Nanobody variants against a Streptomyces DUF4406 protein

The starting design is a 124-residue nanobody modelled against a DUF4406 domain-containing protein from Streptomyces. Every structure and every shift in binding described here is a computed prediction, with nothing measured.

Target sequence: MILVAGPYRSGTGDDPHKLEANVRAMNQTALVLFRAGHLPVTGEALALPLLETAGSTQPGDPLFHEIFHPVAEQLLTRCDAVLRIGGPSEGADQMVARARAQGKCVYTSLTDVPAAR

Starting design: EVQVVESGGGLVQPGGSLRLSCAASGFSSSNIIMLMAWYRQAPGNQHERVAIIWFDGRTDYRDSVKGRFTISRDNAKNTGYLQMNSLKSEDTAVYYCATTLVNEGPDFSVNEYWGQGTQVTVSS

Co-folded model of the target and the binder:
Amino acid sequence: MILVAGPYRSGTGDDPHKLEANVRAMNQTALVLFRAGHLPVTGEALALPLLETAGSTQPGDPLFHEIFHPVAEQLLTRCDAVLRIGGPSEGADQMVARARAQGKCVYTSLTDVPAAR
Amino acid sequence: EVQVVESGGGLVQPGGSLRLSCAASGFSSSNIIMLMAWYRQAPGNQHERVAIIWFDGRTDYRDSVKGRFTISRDNAKNTGYLQMNSLKSEDTAVYYCATTLVNEGPDFSVNEYWGQGTQVTVSS
Repeated sequence: MILVAGPYRSGTGDDPHKLEANVRAMNQTALVLFRAGHLPVTGEALALPLLETAGSTQPGDPLFHEIFHPVAEQLLTRCDAVLRIGGPSEGADQMVARARAQGKCVYTSLTDVPAAR
Repeated sequence: EVQVVESGGGLVQPGGSLRLSCAASGFSSSNIIMLMAWYRQAPGNQHERVAIIWFDGRTDYRDSVKGRFTISRDNAKNTGYLQMNSLKSEDTAVYYCATTLVNEGPDFSVNEYWGQGTQVTVSS
């Protein structure tokens, strides 16, 4: 199972169109991994529906910290690897650092991801 | 601007052959063609994926075309090919090429581009 990690809020100014573009980039990357025979996941795919259900009204509100970051961390513990995509993101870089500390594989290019068995 | 252009369609008799080409252009050298795929759509039907080829040459095929169709790519020319042999009337459709480009620079992106399609008609 491969976690796709990339910027969500970083560099967006919380512009909904830019947030949506970041989610789309992660989802498109996940789709490429799926077609290659991997099981891809994103923290956003699990966390964003939970935030909506909990009544989150703005990116980065208190519910964001309560739900988003713990979801991503719990998900990482179940993954074999992380694929880091996109530009600058402190959150994505922290995820990579945690993945390395847990002995998980870290890829920075789709071309570096090995073939699925 | 990124362009994906199909060619090589036409009218052919059952049992005949056609070779489709998919040429991708209008992108910088920092982009990678991660995959090229052929889809087809007959009137009244939904799109179906026919074949896919990855940057490293791995392929997959729809069961109904296995053994008859061969997908290939020439990375130097940014061009993919679909060799269609032993064509049947069921293969009649508009064939579309879909190309997934990845830019792994600071402005990371994954985008899918489609051609306008090429008609393949198998009729006696």

Numbering runs sequentially along each chain, with no antibody scheme. From the binder's CDR2, Trp54 lies against target helix residues Val32, Arg35 and Ala36, Phe55 against target Thr111, and Arg58 against target Ala115. Met34 in CDR1 and Val102 in CDR3 both meet target Leu110.

Further along CDR3, Glu104 hydrogen bonds to the target's Ser109 and Leu110 backbone, Phe108 covers target Ile85 and Gly86, and Val110 rests on target Gln28. Binder Glu112 forms a salt bridge with target Arg35, which also lies near the like charge of framework Arg49. Each design is made from, and compared with, the best so far, called the parent.

Changing Glu104 to Ser in CDR3 leaves the design about level with the parent by the score. The shorter side chain gives up both hydrogen bonds to target Ser109 and Leu110, while binder Phe108 picks up target Ala25. Those bonds may add little, or the new packing may offset their loss. Glu104 stays.

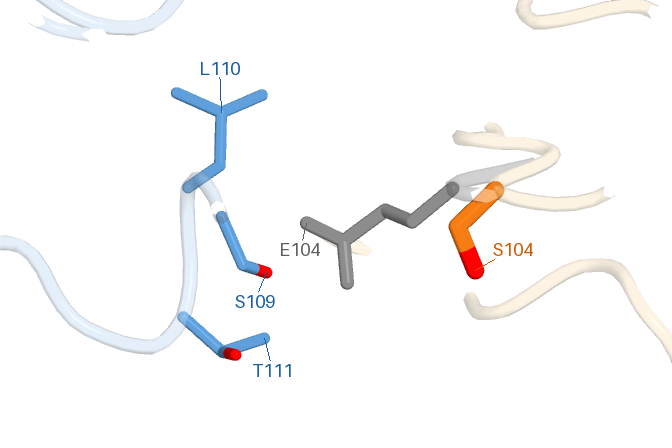
Glu104 to Ser, with the old side chain in gray, the new one in orange, and target Ser109, Leu110 and Thr111 in blue. Here and below, any dashes link polar atoms that lie close in one sampled model; the discussion ignores those that don't recur across predictions.

Asp60 to Asn, in CDR2, is superior by the score. Neither residue keeps a steady hold on the target, so contacts do not explain the gain. The change removes a negative charge at nearly constant size, which suggests an electrostatic effect. This design becomes the parent.

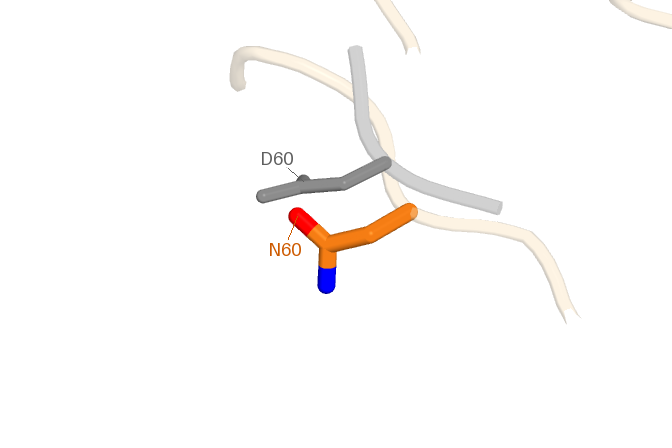
Asp60 to Asn, with no target residue near enough to be drawn.

With Leu35 to Val in CDR1 and Phe108 to Trp in CDR3, the design is superior by the score. Binder Leu35 only grazes target Arg35, and Val makes no lasting contact. Trp108 keeps target Ile85 and Gly86, extends to Leu110 and hydrogen bonds to Thr29, which a Phe ring has no donor to do. Binder Pro106 also gains a backbone hydrogen bond with target Gly87. The two changes are not tested apart, and both carry forward.

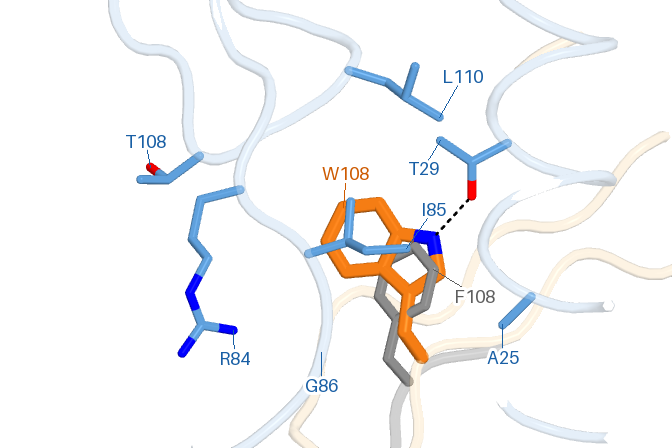
Phe108 to Trp among target Thr29, Ile85, Gly86 and Leu110.

Ile32 to Tyr in CDR1, with Pro106 to His and Val110 to Tyr in CDR3, is far inferior by the score. In the parent, these positions meet target Thr111, Gly87, and the Gln28 and Thr29 pair, respectively. The variant cannot be placed reliably on the target. Three bulkier side chains may crowd the interface, but none can be singled out, and the parent stands.

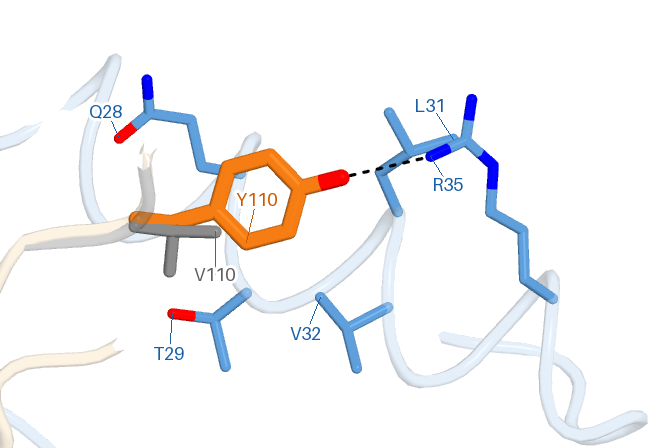
Val110 to Tyr beside target Gln28, Thr29 and Val32.

On its own, Trp108 to Tyr is inferior by the score. Tyr still hydrogen bonds to target Thr29 and covers Ile85 and Gly86, but it trades target Leu110 for Ala25. Binder Ile32 also loses target Thr111, and binder Pro106 loses its bond to Gly87. The larger ring seems to support this arrangement of the loops better, and the parent is unchanged.

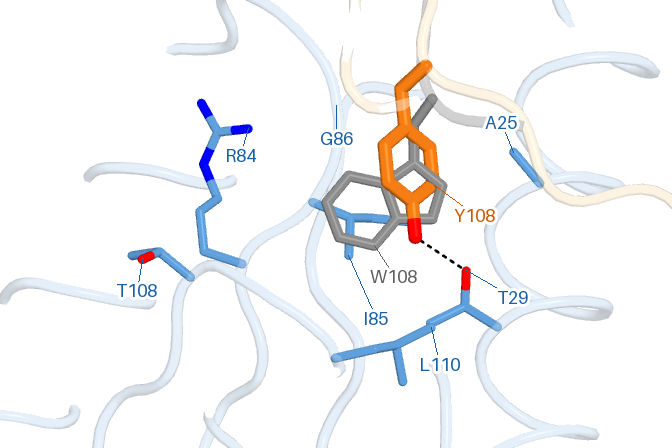
Trp108 to Tyr with target Ala25, Thr29, Ile85, Gly86 and Leu110.

Combining Ile33 to Lys in CDR1, Arg58 to Lys in CDR2 and Trp108 to Tyr gives a design that is superior by the score. Lys33 reaches target Thr111, where Ile had no steady partner, while Lys58 lets go of target Ala115. Tyr108 makes the same contacts as it does alone.

The binder also shifts on the target. Its Trp54 takes over target Ala115, and its Arg49 hydrogen bonds to the target Arg35 backbone while approaching the like charge of target Arg117. Binder Ile32, Met34 and Pro106 lose their contacts. Since Tyr108 alone is a setback, the gain probably depends on one or both lysines, perhaps through the new pose. All three changes enter the parent.

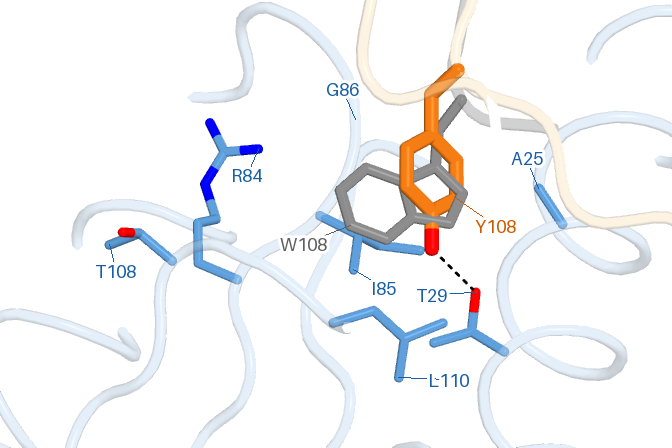
Trp108 to Tyr in the three-change design, near target Ala25, Thr29, Ile85 and Gly86.

Phe55 to Val in CDR2, paired with Thr100 to Lys in CDR3, is far inferior by the score. The parent's Phe55 spans target Val32, Leu110 and Thr111, while Thr100 just brushes Val32. No dependable pose emerges for the variant. Shrinking the ring and putting a charge beside a nonpolar patch could each hurt, and neither change is kept.

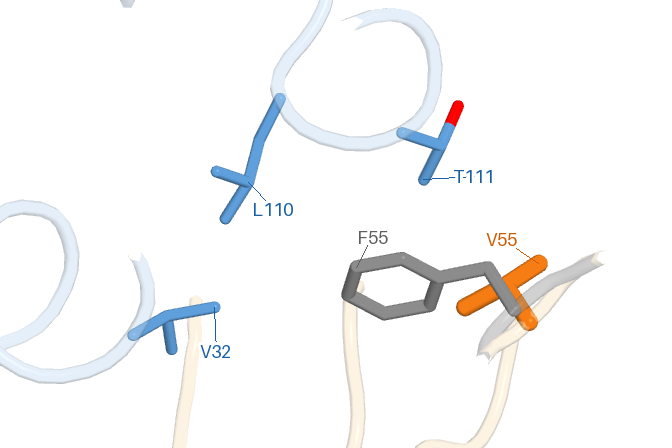
Phe55 to Val, overlaid on the parent's pose, with target Val32, Leu110 and Thr111.

Two CDR2 changes, Trp54 to Asp and Asn60 to Tyr, make the design greatly inferior by the score. In the parent, Trp54 lies across target Arg35, Ala36, Ala115 and Arg117 and hydrogen bonds to the Arg117 backbone. Asn60 now touches that arginine too. With both partners replaced, the binder's placement is uncertain and new contacts cannot be read. The pair is dropped.

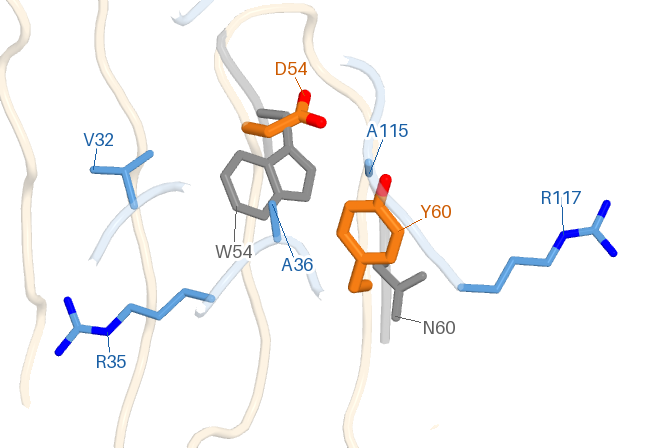
Trp54 to Asp and Asn60 to Tyr near target Arg35, Ala36, Ala115 and Arg117.

Taken alone, Trp54 to Asp is also far inferior by the score. Asp holds none of the ring's contacts, and the binder moves. A negative charge might look attractive near target Arg35 and Arg117, but the site appears to need a broad surface that a short carboxylate cannot supply. This change is enough for a large loss without Tyr60, and Trp54 stays.

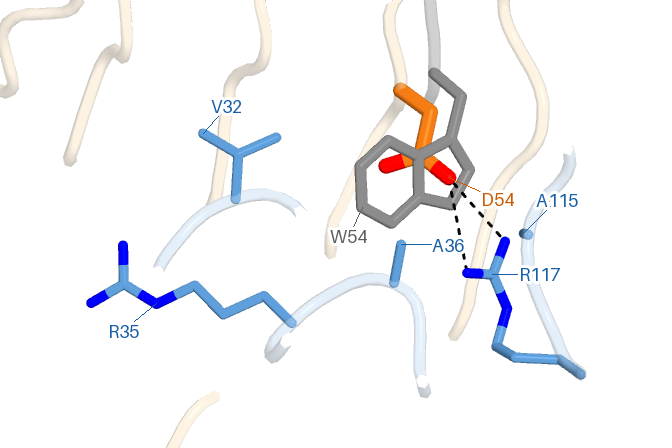
Trp54 to Asp with target Arg35, Ala36, Ala115 and Arg117.

The design carrying Phe55 to Leu, Glu104 to Thr and Val110 to Gln is, by the score, far inferior. It alters the ring over target Val32, Leu110 and Thr111, the hydrogen bonding partner of target Ser109, and the small contact with target Gln28. Its pose is too uncertain to interpret. Position 104 tolerates Ser in the starting design, so suspicion leans toward the other two changes, though neither is isolated. The parent remains.

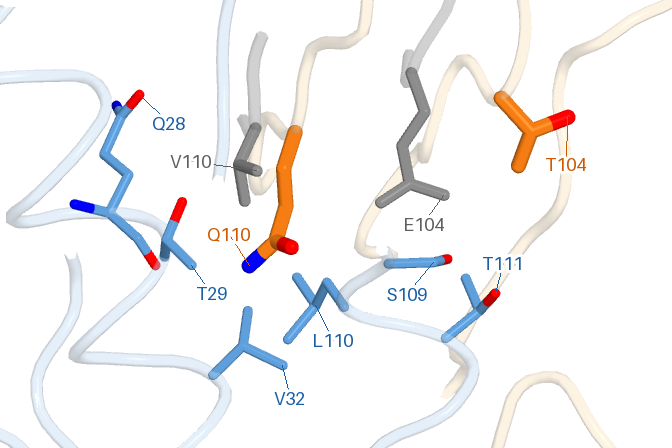
Val110 to Gln and Glu104 to Thr, overlaid on the parent's pose, with target Gln28, Thr29, Ser109 and Leu110.

Asn60 to Asp, together with Thr100 to Leu and Gly105 to Asp in CDR3, is inferior by the score, and by a wide margin. Leu100 gains packing against target Val32, and position 105 has no steady contact either way. Asp60, however, loses target Arg117, and binder Trp54 loses both its packing and its hydrogen bond there. The result agrees with the earlier preference for Asn60, although the other changes may contribute. None is retained.

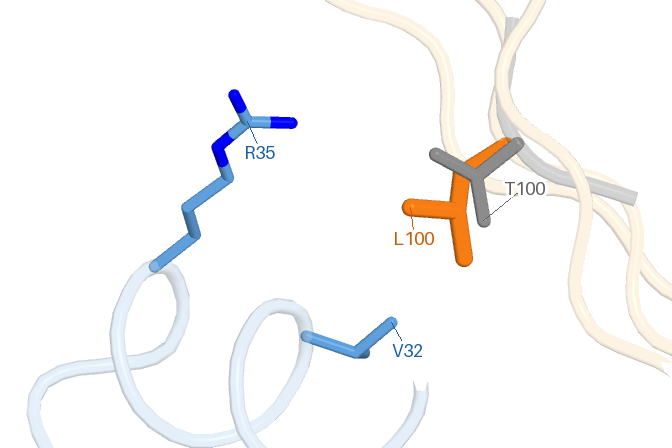
Thr100 to Leu next to target Val32 and Arg35.

Changing Trp54 to Met and Val110 to Thr leaves the design far inferior by the score. There is no trustworthy pose to inspect. Met is nonpolar but lacks the flat ring and the NH that can bond to the target Arg117 backbone, while Thr brings a hydroxyl to the contact with target Gln28. Either could be costly, and the parent is kept.

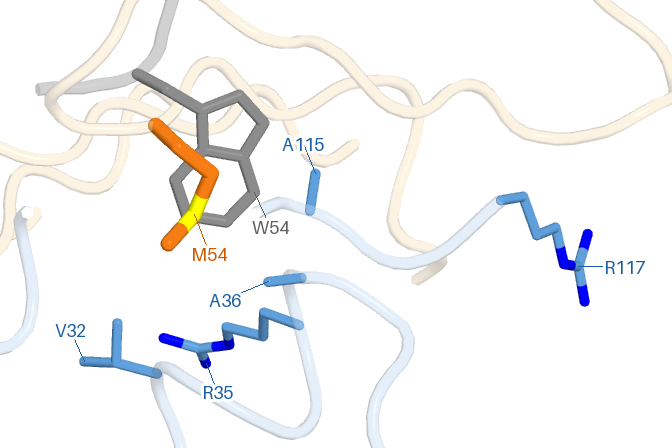
Trp54 to Met beside target Arg35, Ala36, Ala115 and Arg117.

Tyr108 to Ser, a single change in CDR3, is greatly inferior by the score. Ser keeps a hydroxyl but loses the hydrogen bond to target Thr29 and all packing against Ala25, Ile85 and Gly86. Binder Val102 slides from target Leu110 to Thr111. New hydrogen bonds, from binder Tyr39 to target Arg35 and binder Glu104 to target Thr111, do not compensate. The position seems to need the reach and area of an aromatic ring, so Tyr108 stays.

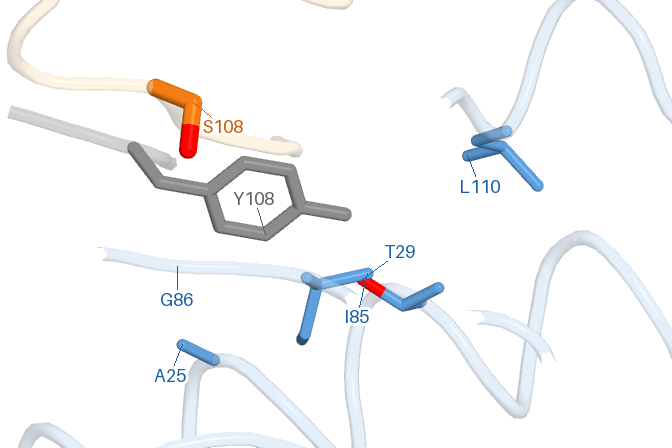
Tyr108 to Ser with target Ala25, Thr29, Ile85 and Gly86.

When Asn60 to Asp is paired with Val110 to Tyr, the result is far inferior by the score. The parent's residues touch target Arg117 and Gln28, respectively, and the variant finds no convincing placement. Each change has appeared in another poor combination. Tyr may be too large for the space along the target helix, but its effect cannot be separated from that of Asp60. Both are discarded.

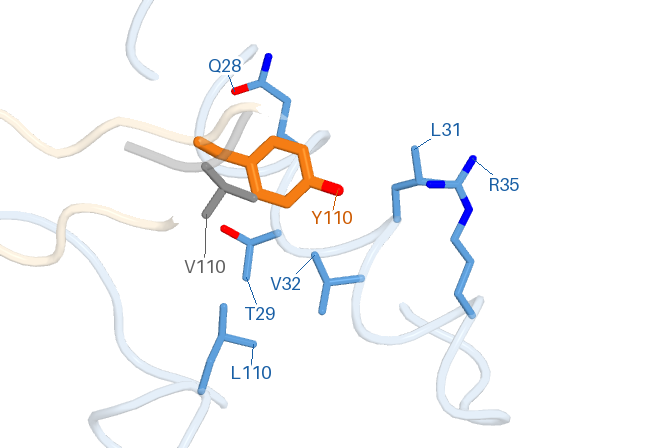
Val110 to Tyr near target Gln28, Thr29, Leu31 and Val32.

Trp54 to Tyr with Thr100 to Tyr proves far inferior by the score. Tyr54 retains target Arg35, Ala36 and Ala115 and bonds to the Arg35 backbone. Tyr100 lies against target Val32 and Arg35 and hydrogen bonds to the latter. Yet binder positions 54 and 60 both lose target Arg117, which may matter more than the added contacts on the helix. The parent holds.

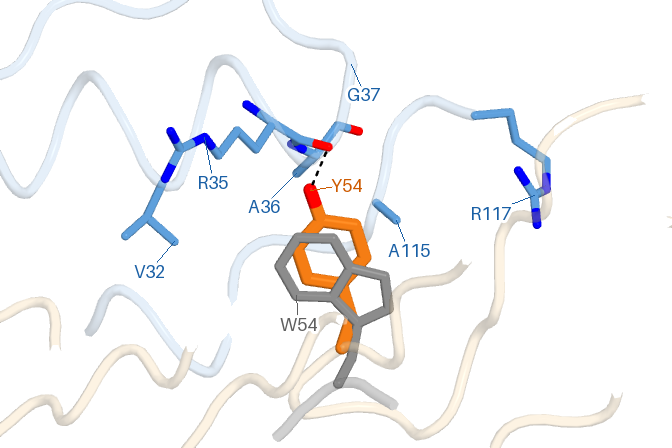
Trp54 to Tyr among target Arg35, Ala36, Ala115 and Arg117.

Enlarging Phe55 to Trp makes the design far inferior by the score. Trp keeps target Val32, Leu110 and Thr111 and even adds a hydrogen bond to the Thr111 backbone. Next door, however, binder Trp54 loses its packing and hydrogen bond with target Arg117. The larger ring probably disturbs its neighbour's fit, and Phe55 is retained.

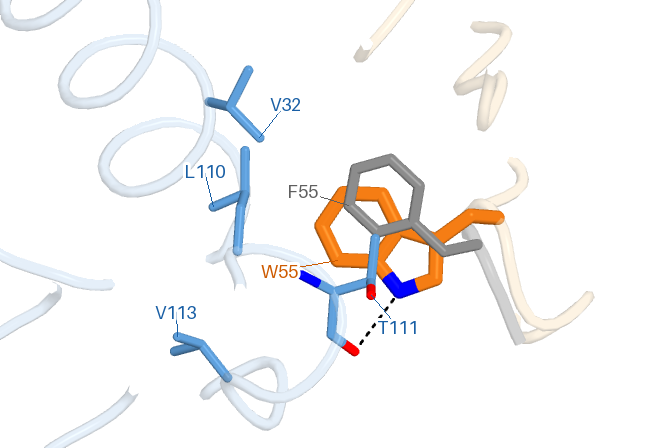
Phe55 to Trp with target Val32, Leu110, Thr111 and Val113.

The best design overall carries Ile33 to Lys, Leu35 to Val, Arg58 to Lys, Asp60 to Asn and Phe108 to Tyr. It is far superior to the start by the score, and its interface is predicted with confidence.

Final design: EVQVVESGGGLVQPGGSLRLSCAASGFSSSNIKMVMAWYRQAPGNQHERVAIIWFDGKTNYRDSVKGRFTISRDNAKNTGYLQMNSLKSEDTAVYYCATTLVNEGPDYSVNEYWGQGTQVTVSS

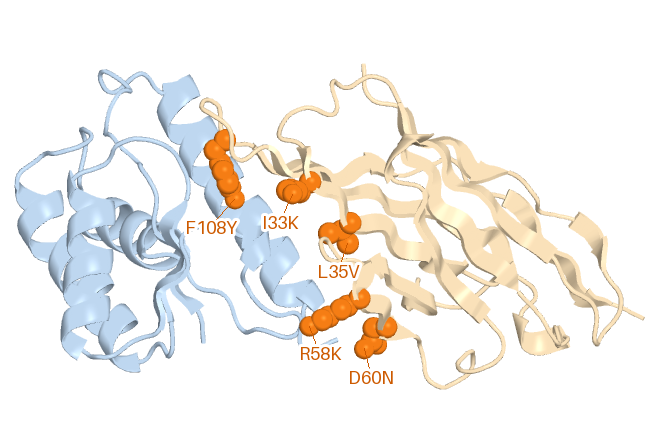
The whole final complex, with the target pale blue, the binder pale orange, and side chains that differ from the start as orange spheres.

The predictions favor a binder built around three aromatic positions. Trp54 spans target Arg35, Ala36, Ala115 and Arg117, and Phe55 covers target Val32, Leu110 and Thr111. Position 108 needs a ring over target Ile85 and Gly86, preferably one that can hydrogen bond to Thr29. Trp does better there in the direct comparison, while Tyr serves in the best design alongside Lys33 and Lys58.

Around these, the predictions favor neutral Asn over Asp at binder position 60. Compact Thr100 and Val110 are worth keeping, though their replacements are only tested alongside other changes. Binder Glu104 appears replaceable in the starting design, and the salt bridge from Glu112 is untested. For predicted binding, the changes to avoid are those that strip away the aromatic rings or loosen the hold on target Arg117, even when they add a hydrogen bond elsewhere.